# Side-chain edits in a minibinder against a Streptomyces DUF7574 protein

The starting design was a helical minibinder of 93 residues, modelled with helices 1 and 3 against a DUF7574 domain-containing protein from Streptomyces. All structures were computed, and every statement about binding rests on a prediction for the interface, not a measurement.

Target sequence: MSYDTNVYYNPGATGLTTVGEVDTDGGYGFDMLVVWQRDEDGALFWATDSGCSCPSPFDACNSPDDLTAITNVREFSSAARGWFREQYSPSMDNRDALERLIRKVQRLAKKLEAAA

Starting binder sequence: SFEEEKEFFVEMAKNAYERLKEDIEVLKRIGASEEIIKIFEEKAKEALKYIEKYEKGEFTKEDLEKVKELGKEVKGLNPLLRYAFSVANKRNQ

This is the structural model for those sequences.
Amino acid sequence: MSYDTNVYYNPGATGLTTVGEVDTDGGYGFDMLVVWQRDEDGALFWATDSGCSCPSPFDACNSPDDLTAITNVREFSSAARGWFREQYSPSMDNRDALERLIRKVQRLAKKLEAAA
Amino acid sequence: SFEEEKEFFVEMAKNAYERLKEDIEVLKRIGASEEIIKIFEEKAKEALKYIEKYEKGEFTKEDLEKVKELGKEVKGLNPLLRYAFSVANKRNQ
Repeated sequence: MSYDTNVYYNPGATGLTTVGEVDTDGGYGFDMLVVWQRDEDGALFWATDSGCSCPSPFDACNSPDDLTAITNVREFSSAARGWFREQYSPSMDNRDALERLIRKVQRLAKKLEAAA
Repeated sequence: SFEEEKEFFVEMAKNAYERLKEDIEVLKRIGASEEIIKIFEEKAKEALKYIEKYEKGEFTKEDLEKVKELGKEVKGLNPLLRYAFSVANKRNQ
């Protein structure tokens, strides 16, 4: 396993900063949604991943090219909430964390548009 | 049942132990502080303790509950591993 280029554990090596994450699994597995911002230009990216115990989160994700660009914040918000609706038995804390993350993404996206 | 859960969660503890060993190797390689490394080492010792209790036939219902909590605790180390990388990245810039 290469932590050195994995976007989840070492986002800085790929020019990314973690904006936030939500993990609805309460144990040894993971079921996550994560958002990153690219350091160079402020572009936003997201991805989801799930697994039980063996693969590290986002094993296959080693650059922004492996992630989904957020080019329309409303589409992102809808997709994120759709992902959440399909989660197995999520907590109220998970829901609150997701909504906080969505609001943070909205603010960052607005800043990015204003700077363009 | 307890027997079914015991086998499942001991296997999870074995997987966590192997992951923590990999984490410790990475942390040492990137020059993480002794404080961070010790946190991972202590968690690895805890995982190993439950694995050994299982192998000796001494694994209890109380151990099962603690092994379930261990999974959450190990996952809670993810931000610390990320922090260690961020420090290492700055040192290499």

Binder helix 1 ran from target Tyr28 past Ser53 to Tyr3 and Asp4. Helix 3 also met target Tyr28, faced the loop following Asp23, and continued across Tyr8, Tyr9 and Asn10. Each variant was made from the running best, initially the starting design, and compared with it.

## Ala13Gly and Val26Ser

In binder helix 1, Ala13 grazed target Tyr28 and Val26 rested against target Tyr3. Replacing them with glycine and serine was predicted to impair binding severely, and no reliable pose emerged. Glycine tends to destabilize helices and serine offers little nonpolar surface, so either edit could have been responsible.

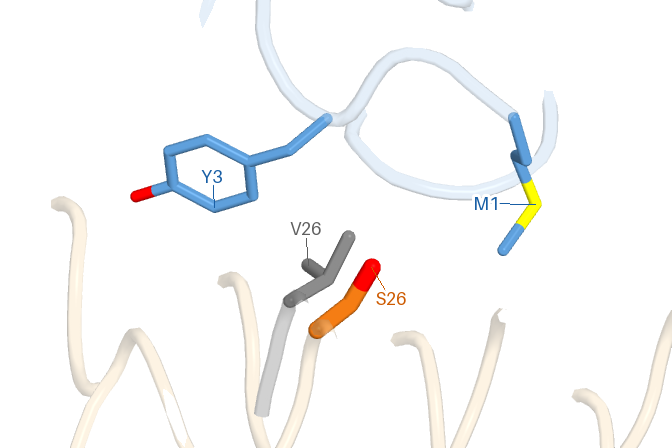
Val26Ser is shown near target Met1 and Tyr3, with the old side chain gray, the new one orange and target residues blue. Dashes in these pictures mark polar contacts in a single prediction; the text follows the consensus of the predictions, so the two can differ.

## Lys75Leu

Binder Lys75, in helix 3, formed salt bridges with target Asp23 and Asp25 and hydrogen bonds to the backbone of Asp25, Gly27 and Gly29. The leucine variant was a far poorer predicted binder and could not be placed with confidence. This acidic loop probably needs a positively charged hydrogen-bond donor, which leucine cannot supply.

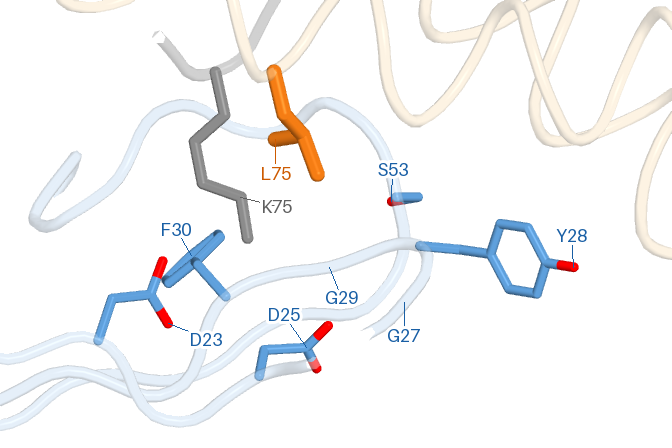
Lys75Leu is shown with target Asp23, Asp25, Gly27 and Gly29.

## Phe9Tyr and Leu70Ile

Binder Phe9 in helix 1 lay against target Tyr28, while binder Leu70 in helix 3 only brushed it. The pair of edits was computed to be favorable, and this variant became the running best. Both new side chains contacted Tyr28, although binder Val67 lost its packing there and binder Asn15 lost its hydrogen bond to target Ser53. A closer fit around the Tyr28 ring may explain the gain, but neither edit was tested alone.

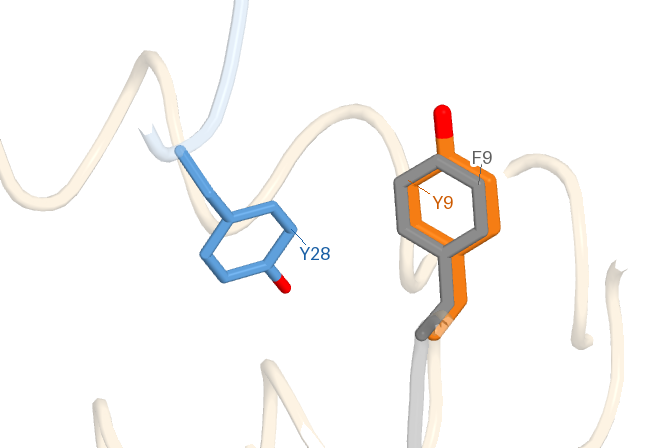
Phe9Tyr is shown beside target Tyr28.

## Asp23Gln

Binder Asp23, in helix 1, touched target Tyr3 and hydrogen-bonded to it. Glutamine was predicted to improve binding and was carried forward with Phe9Tyr and Leu70Ile. It kept both interactions. Binder Asn15 regained target Ser53 and binder Phe85 reached target Asp4, while binder Arg19 lost contacts with target Tyr3 and Tyr9. A neutral amide may suit this acidic target because it preserves hydrogen bonding without adding negative charge.

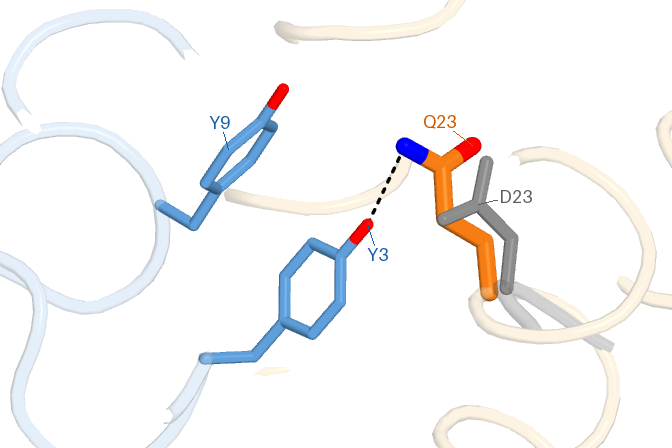
Asp23Gln is shown with target Tyr3 and Tyr9.

## Tyr9His and Ala13Met

Binder Tyr9 leaned on target Tyr28, which binder Ala13 scarcely reached. With histidine and methionine in their places, the design was a poorer predicted binder. Met13 now met the ring, but His9 made only marginal contact and binder Ile70 lost its packing. The smaller aromatic group, crowding by methionine, or both may have disturbed the site.

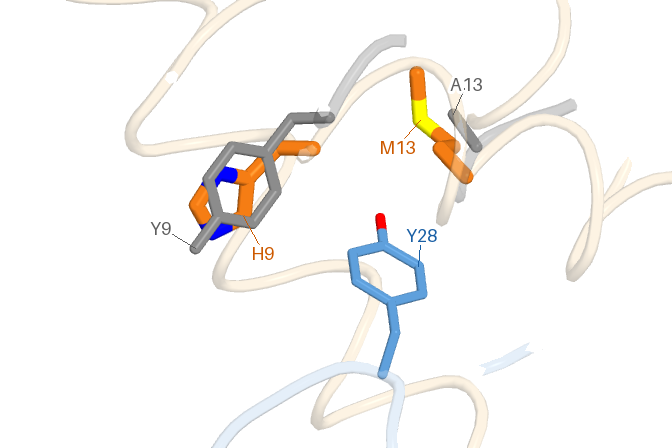
Tyr9His and Ala13Met are shown around target Tyr28.

## Val67Ile and Phe85Leu

In binder helix 3, the backbone of Val67 hydrogen-bonded to target Tyr28, and Phe85 covered target Tyr3, Asp4, Tyr9 and Asn10. These edits together were computed to be unfavorable. Ile67 retained the backbone bond, whereas Leu85 reached only Tyr9 and Asn10. Loss of the broad aromatic ring was a plausible cause, though Val67Ile may have contributed.

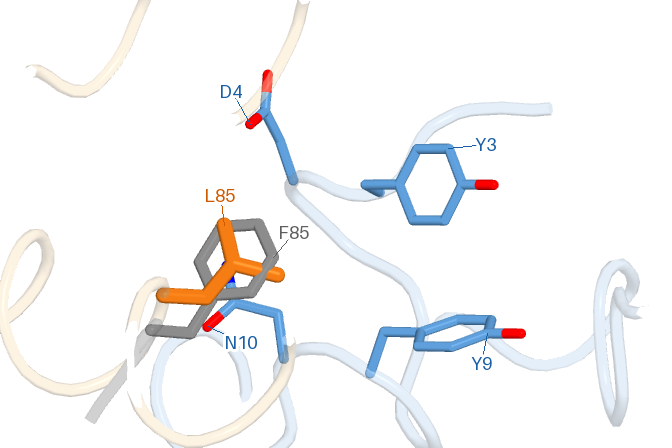
Phe85Leu is shown with target Tyr3, Asp4, Tyr9 and Asn10.

## Lys68Trp

Binder Lys68, in helix 3, made glancing contact with target Tyr28. Introducing tryptophan was predicted to impair binding. The indole settled against target Gly26 and Gly27, but binder Tyr9 and Ile70 both stopped packing against Tyr28. The added bulk apparently traded a snug fit around the tyrosine for less useful contact with the loop.

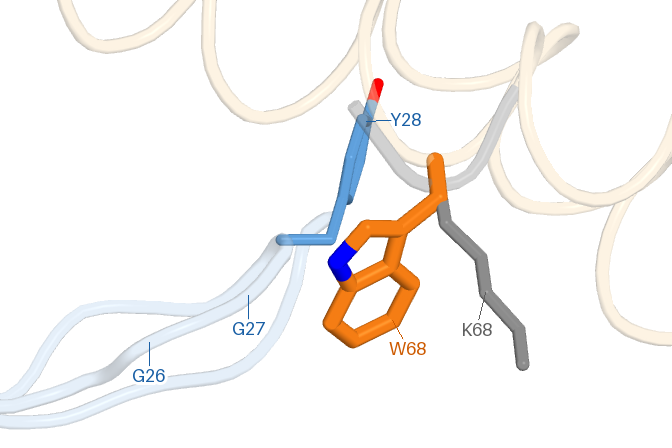
Lys68Trp is shown with target Gly26, Gly27 and Tyr28.

## Gln23Val

Binder Gln23 provided both packing and a hydrogen bond to target Tyr3. Valine here was computed to be strongly unfavorable. It still touched Tyr3 but could not hydrogen-bond, and distant contacts shifted, with binder Ala16 and Val67 losing their interactions with target Tyr28. Since aspartate and glutamine both made the bond to Tyr3, it may help hold helix 1 in position.

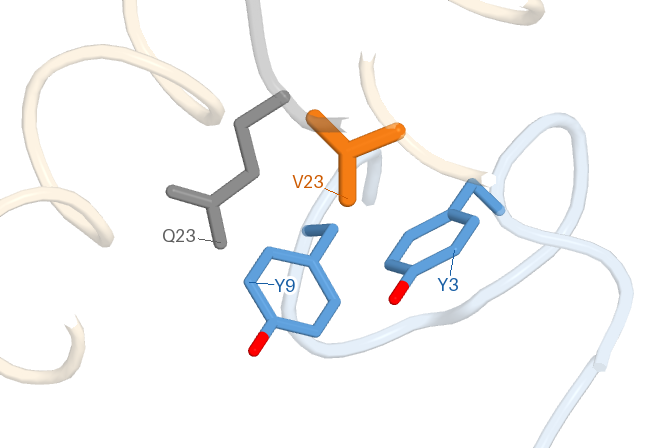
Gln23Val is shown with target Tyr3 and Tyr9.

## Lys75Gln and Leu81Glu

Binder Lys75 engaged the loop around target Asp25, and binder Leu81, further along helix 3, sat against target Tyr3 and Tyr9. Changing them to glutamine and glutamate gave a much poorer predicted binder, with no dependable pose. Glutamine cannot form salt bridges, and glutamate brought charge to an aromatic patch. Either could account for the result.

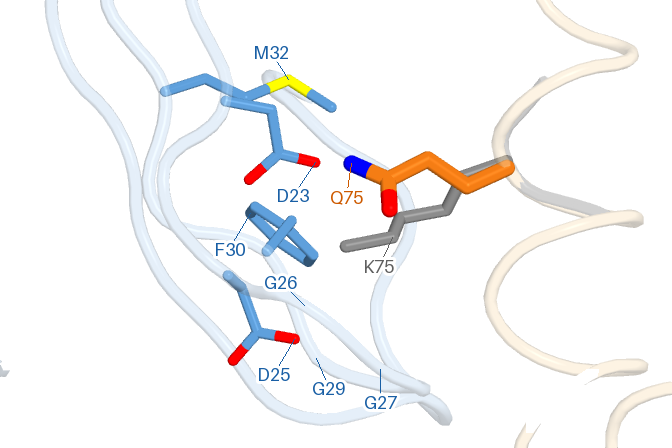
Lys75Gln, laid onto the earlier design's pose, is shown with target Asp23, Asp25, Gly27 and Gly29.

## Arg19Tyr

From helix 1, binder Arg19 hydrogen-bonded to the backbone of target Ser53, Cys54 and Pro55. Tyrosine left predicted binding essentially unchanged, and the running best kept arginine. The new ring only skimmed target Tyr3 and Ser56. The lost bonds may have contributed little, but the contacts did not explain this tolerance.

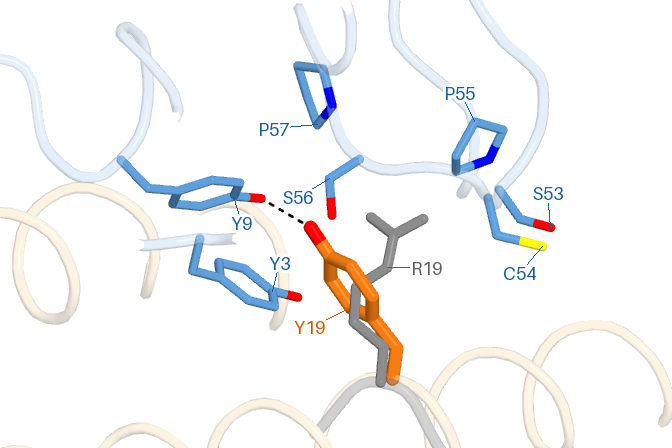
Arg19Tyr is shown with target Tyr3 and the loop from Ser53 to Pro57.

## Val26Arg and Lys75Arg

Binder Val26 contacted target Tyr3, and binder Lys75 paired with target Asp23 and Asp25. Arginine at both positions was predicted to impair binding greatly. Arg26 kept the Tyr3 contact and formed a salt bridge with target Asp4, while binder Arg29 lost its own. Arg75 held Asp23 and bonded to the loop backbone but lost Asp25. The loop may fit lysine's compact ammonium group better than a broad guanidinium, although the two edits were not separated.

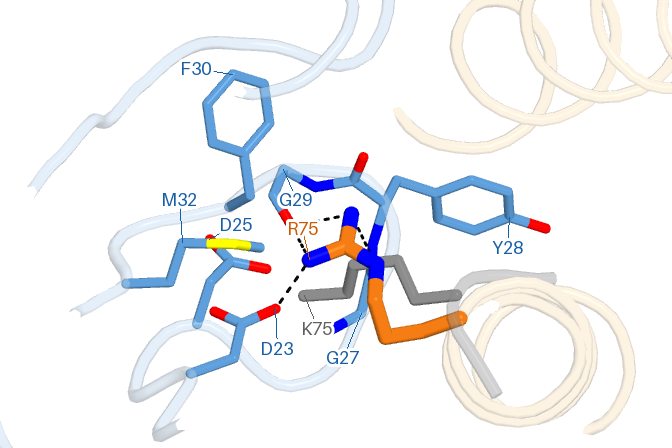
Lys75Arg is shown with target Asp23, Asp25, Gly27, Tyr28 and Gly29.

## Ala16Gln and Asn89Glu

Binder Ala16 in helix 1 sat against target Tyr28, and binder Asn89 in helix 3 hydrogen-bonded to target Asn10. The double variant was a poorer predicted binder. Both interactions persisted, while Gln16 added a hydrogen bond to the backbone of target Ser53 and Glu89 reached target Ala13. These contacts did not explain the decline; extra negative charge near an acidic target was one possibility.

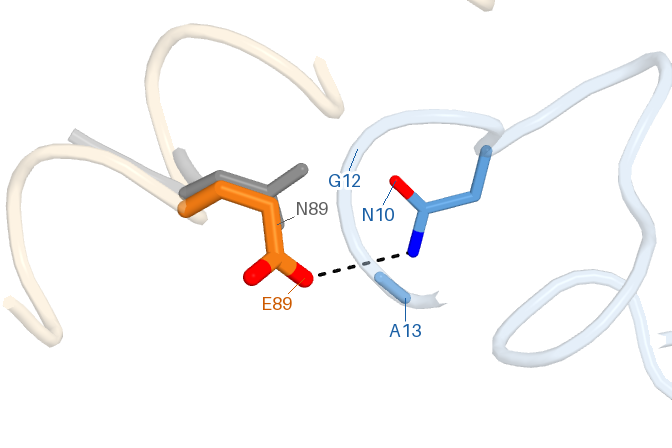
Asn89Glu is shown with target Asn10, Gly12 and Ala13.

## Met12Glu and Phe85Ile

Binder Met12, in helix 1, flanked target Tyr28, and binder Phe85 spanned target Tyr3, Asp4, Tyr9 and Asn10. The combined substitution was computed to be unfavorable. Glu12 stayed against Tyr28 and gained a hydrogen bond to target Ser53. Ile85, like leucine before it, lost Tyr3 and Asp4. This again suggested a need for the ring, though the new charge at position 12 could also have mattered.

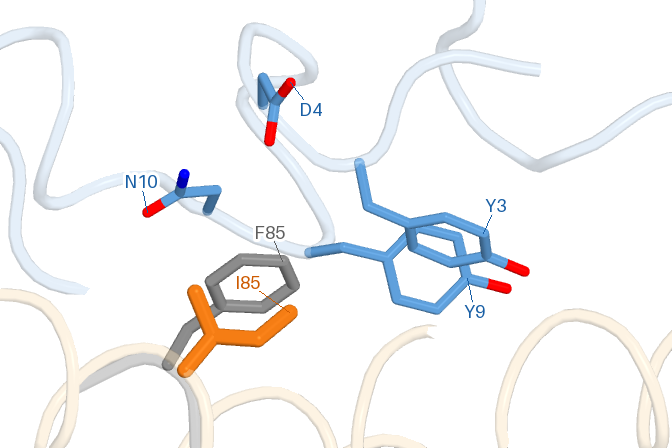
Phe85Ile is shown with target Tyr3, Asp4, Tyr9 and Asn10.

## Ala13Tyr and Asn15His

In binder helix 1, Ala13 lay at the edge of target Tyr28 and Asn15 hydrogen-bonded to target Ser53. Enlarging both was predicted to impair binding. His15 kept the bond and added packing with target Ser53 and Cys54. Tyr13 contacted Tyr28, but binder Ile70 no longer did, as in the Met13 variant. Crowding at position 13 was a possible cause, but was not isolated.

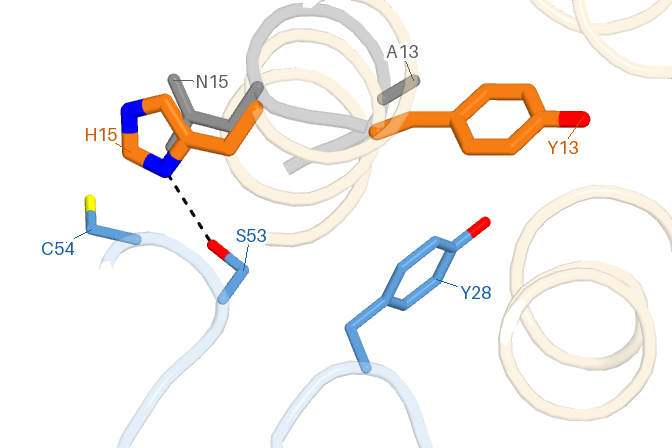
Asn15His and Ala13Tyr are shown with target Tyr28, Ser53 and Cys54.

## Ala13Arg

Binder Ala13, with its slight contact to target Tyr28, was changed alone to arginine. The result was a far poorer predicted binder. Arg13 hardly engaged the ring, binder Ala16 and Ile70 lost their packing against it, and binder Lys75 lost its hydrogen bond to target Gly27. Together with the methionine and tyrosine variants, this suggested little room for a large side chain.

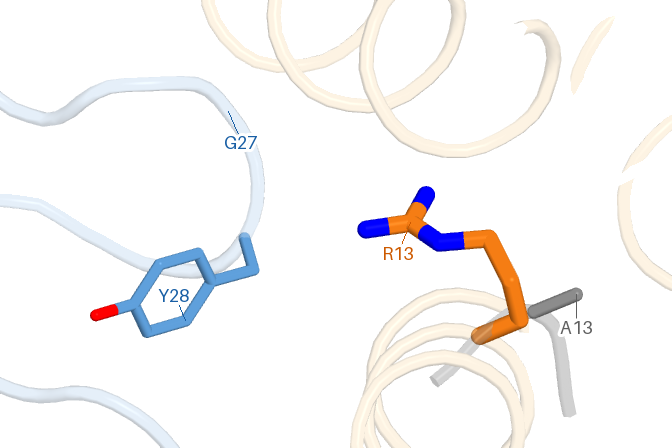
Ala13Arg is shown with target Gly27 and Tyr28.

## Leu81Arg

Binder Leu81 nestled against target Tyr3 and Tyr9. Its replacement by arginine was computed to be highly unfavorable. Arg81 still touched both rings, but binder Gln23 lost packing with Tyr3, binder Asn78 lost packing with Tyr9, and binder Arg82 lost its bond to the backbone of target Tyr8. Consistent with the Glu81 variant, this patch appeared to prefer an uncharged, hydrophobic residue.

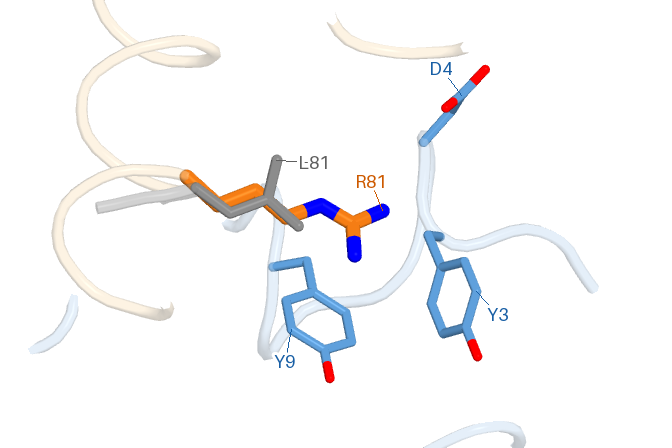
Leu81Arg is shown with target Tyr3, Asp4 and Tyr9.

## The resulting design

The best design overall carried Phe9Tyr, Leu70Ile and Asp23Gln. It was a far better predicted binder than the starting design, and its interface was modelled with confidence.

Final binder sequence: SFEEEKEFYVEMAKNAYERLKEQIEVLKRIGASEEIIKIFEEKAKEALKYIEKYEKGEFTKEDLEKVKEIGKEVKGLNPLLRYAFSVANKRNQ

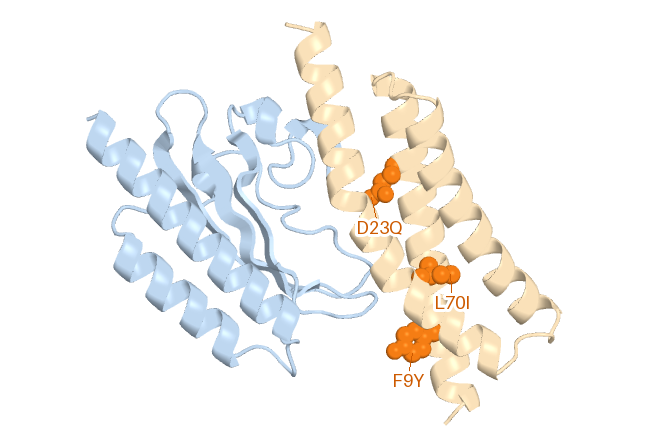
The final complex is shown with the target pale blue, the binder pale orange and the side chains changed from the start as orange spheres.

## What the predictions favor

At target Tyr28, the predictions favor a close, largely nonpolar surround from binder Tyr9, Met12, Ala16 and Ile70, with alanine retained at position 13. At the acidic loop, they favor lysine at binder position 75, reaching target Asp23, Asp25 and the nearby backbone. No variant that replaced it came close, including the one with arginine.

Around target Tyr3 and Tyr9, they favor a neutral hydrogen-bonding side chain at binder position 23, hydrophobic residues at 26 and 81, and an aromatic ring at 85. The evidence for 26 and 85 came only from paired edits. Binder Arg19 tolerated tyrosine, while Arg29, Asn78 and Arg82 made polar contacts but were never edited.

The predictions argue against bulk at binder positions 13 and 68, charge at 81, and loss of hydrogen bonding at 23. They also caution against adding contacts for their own sake, since new ones often came with the loss of existing packing around target Tyr28.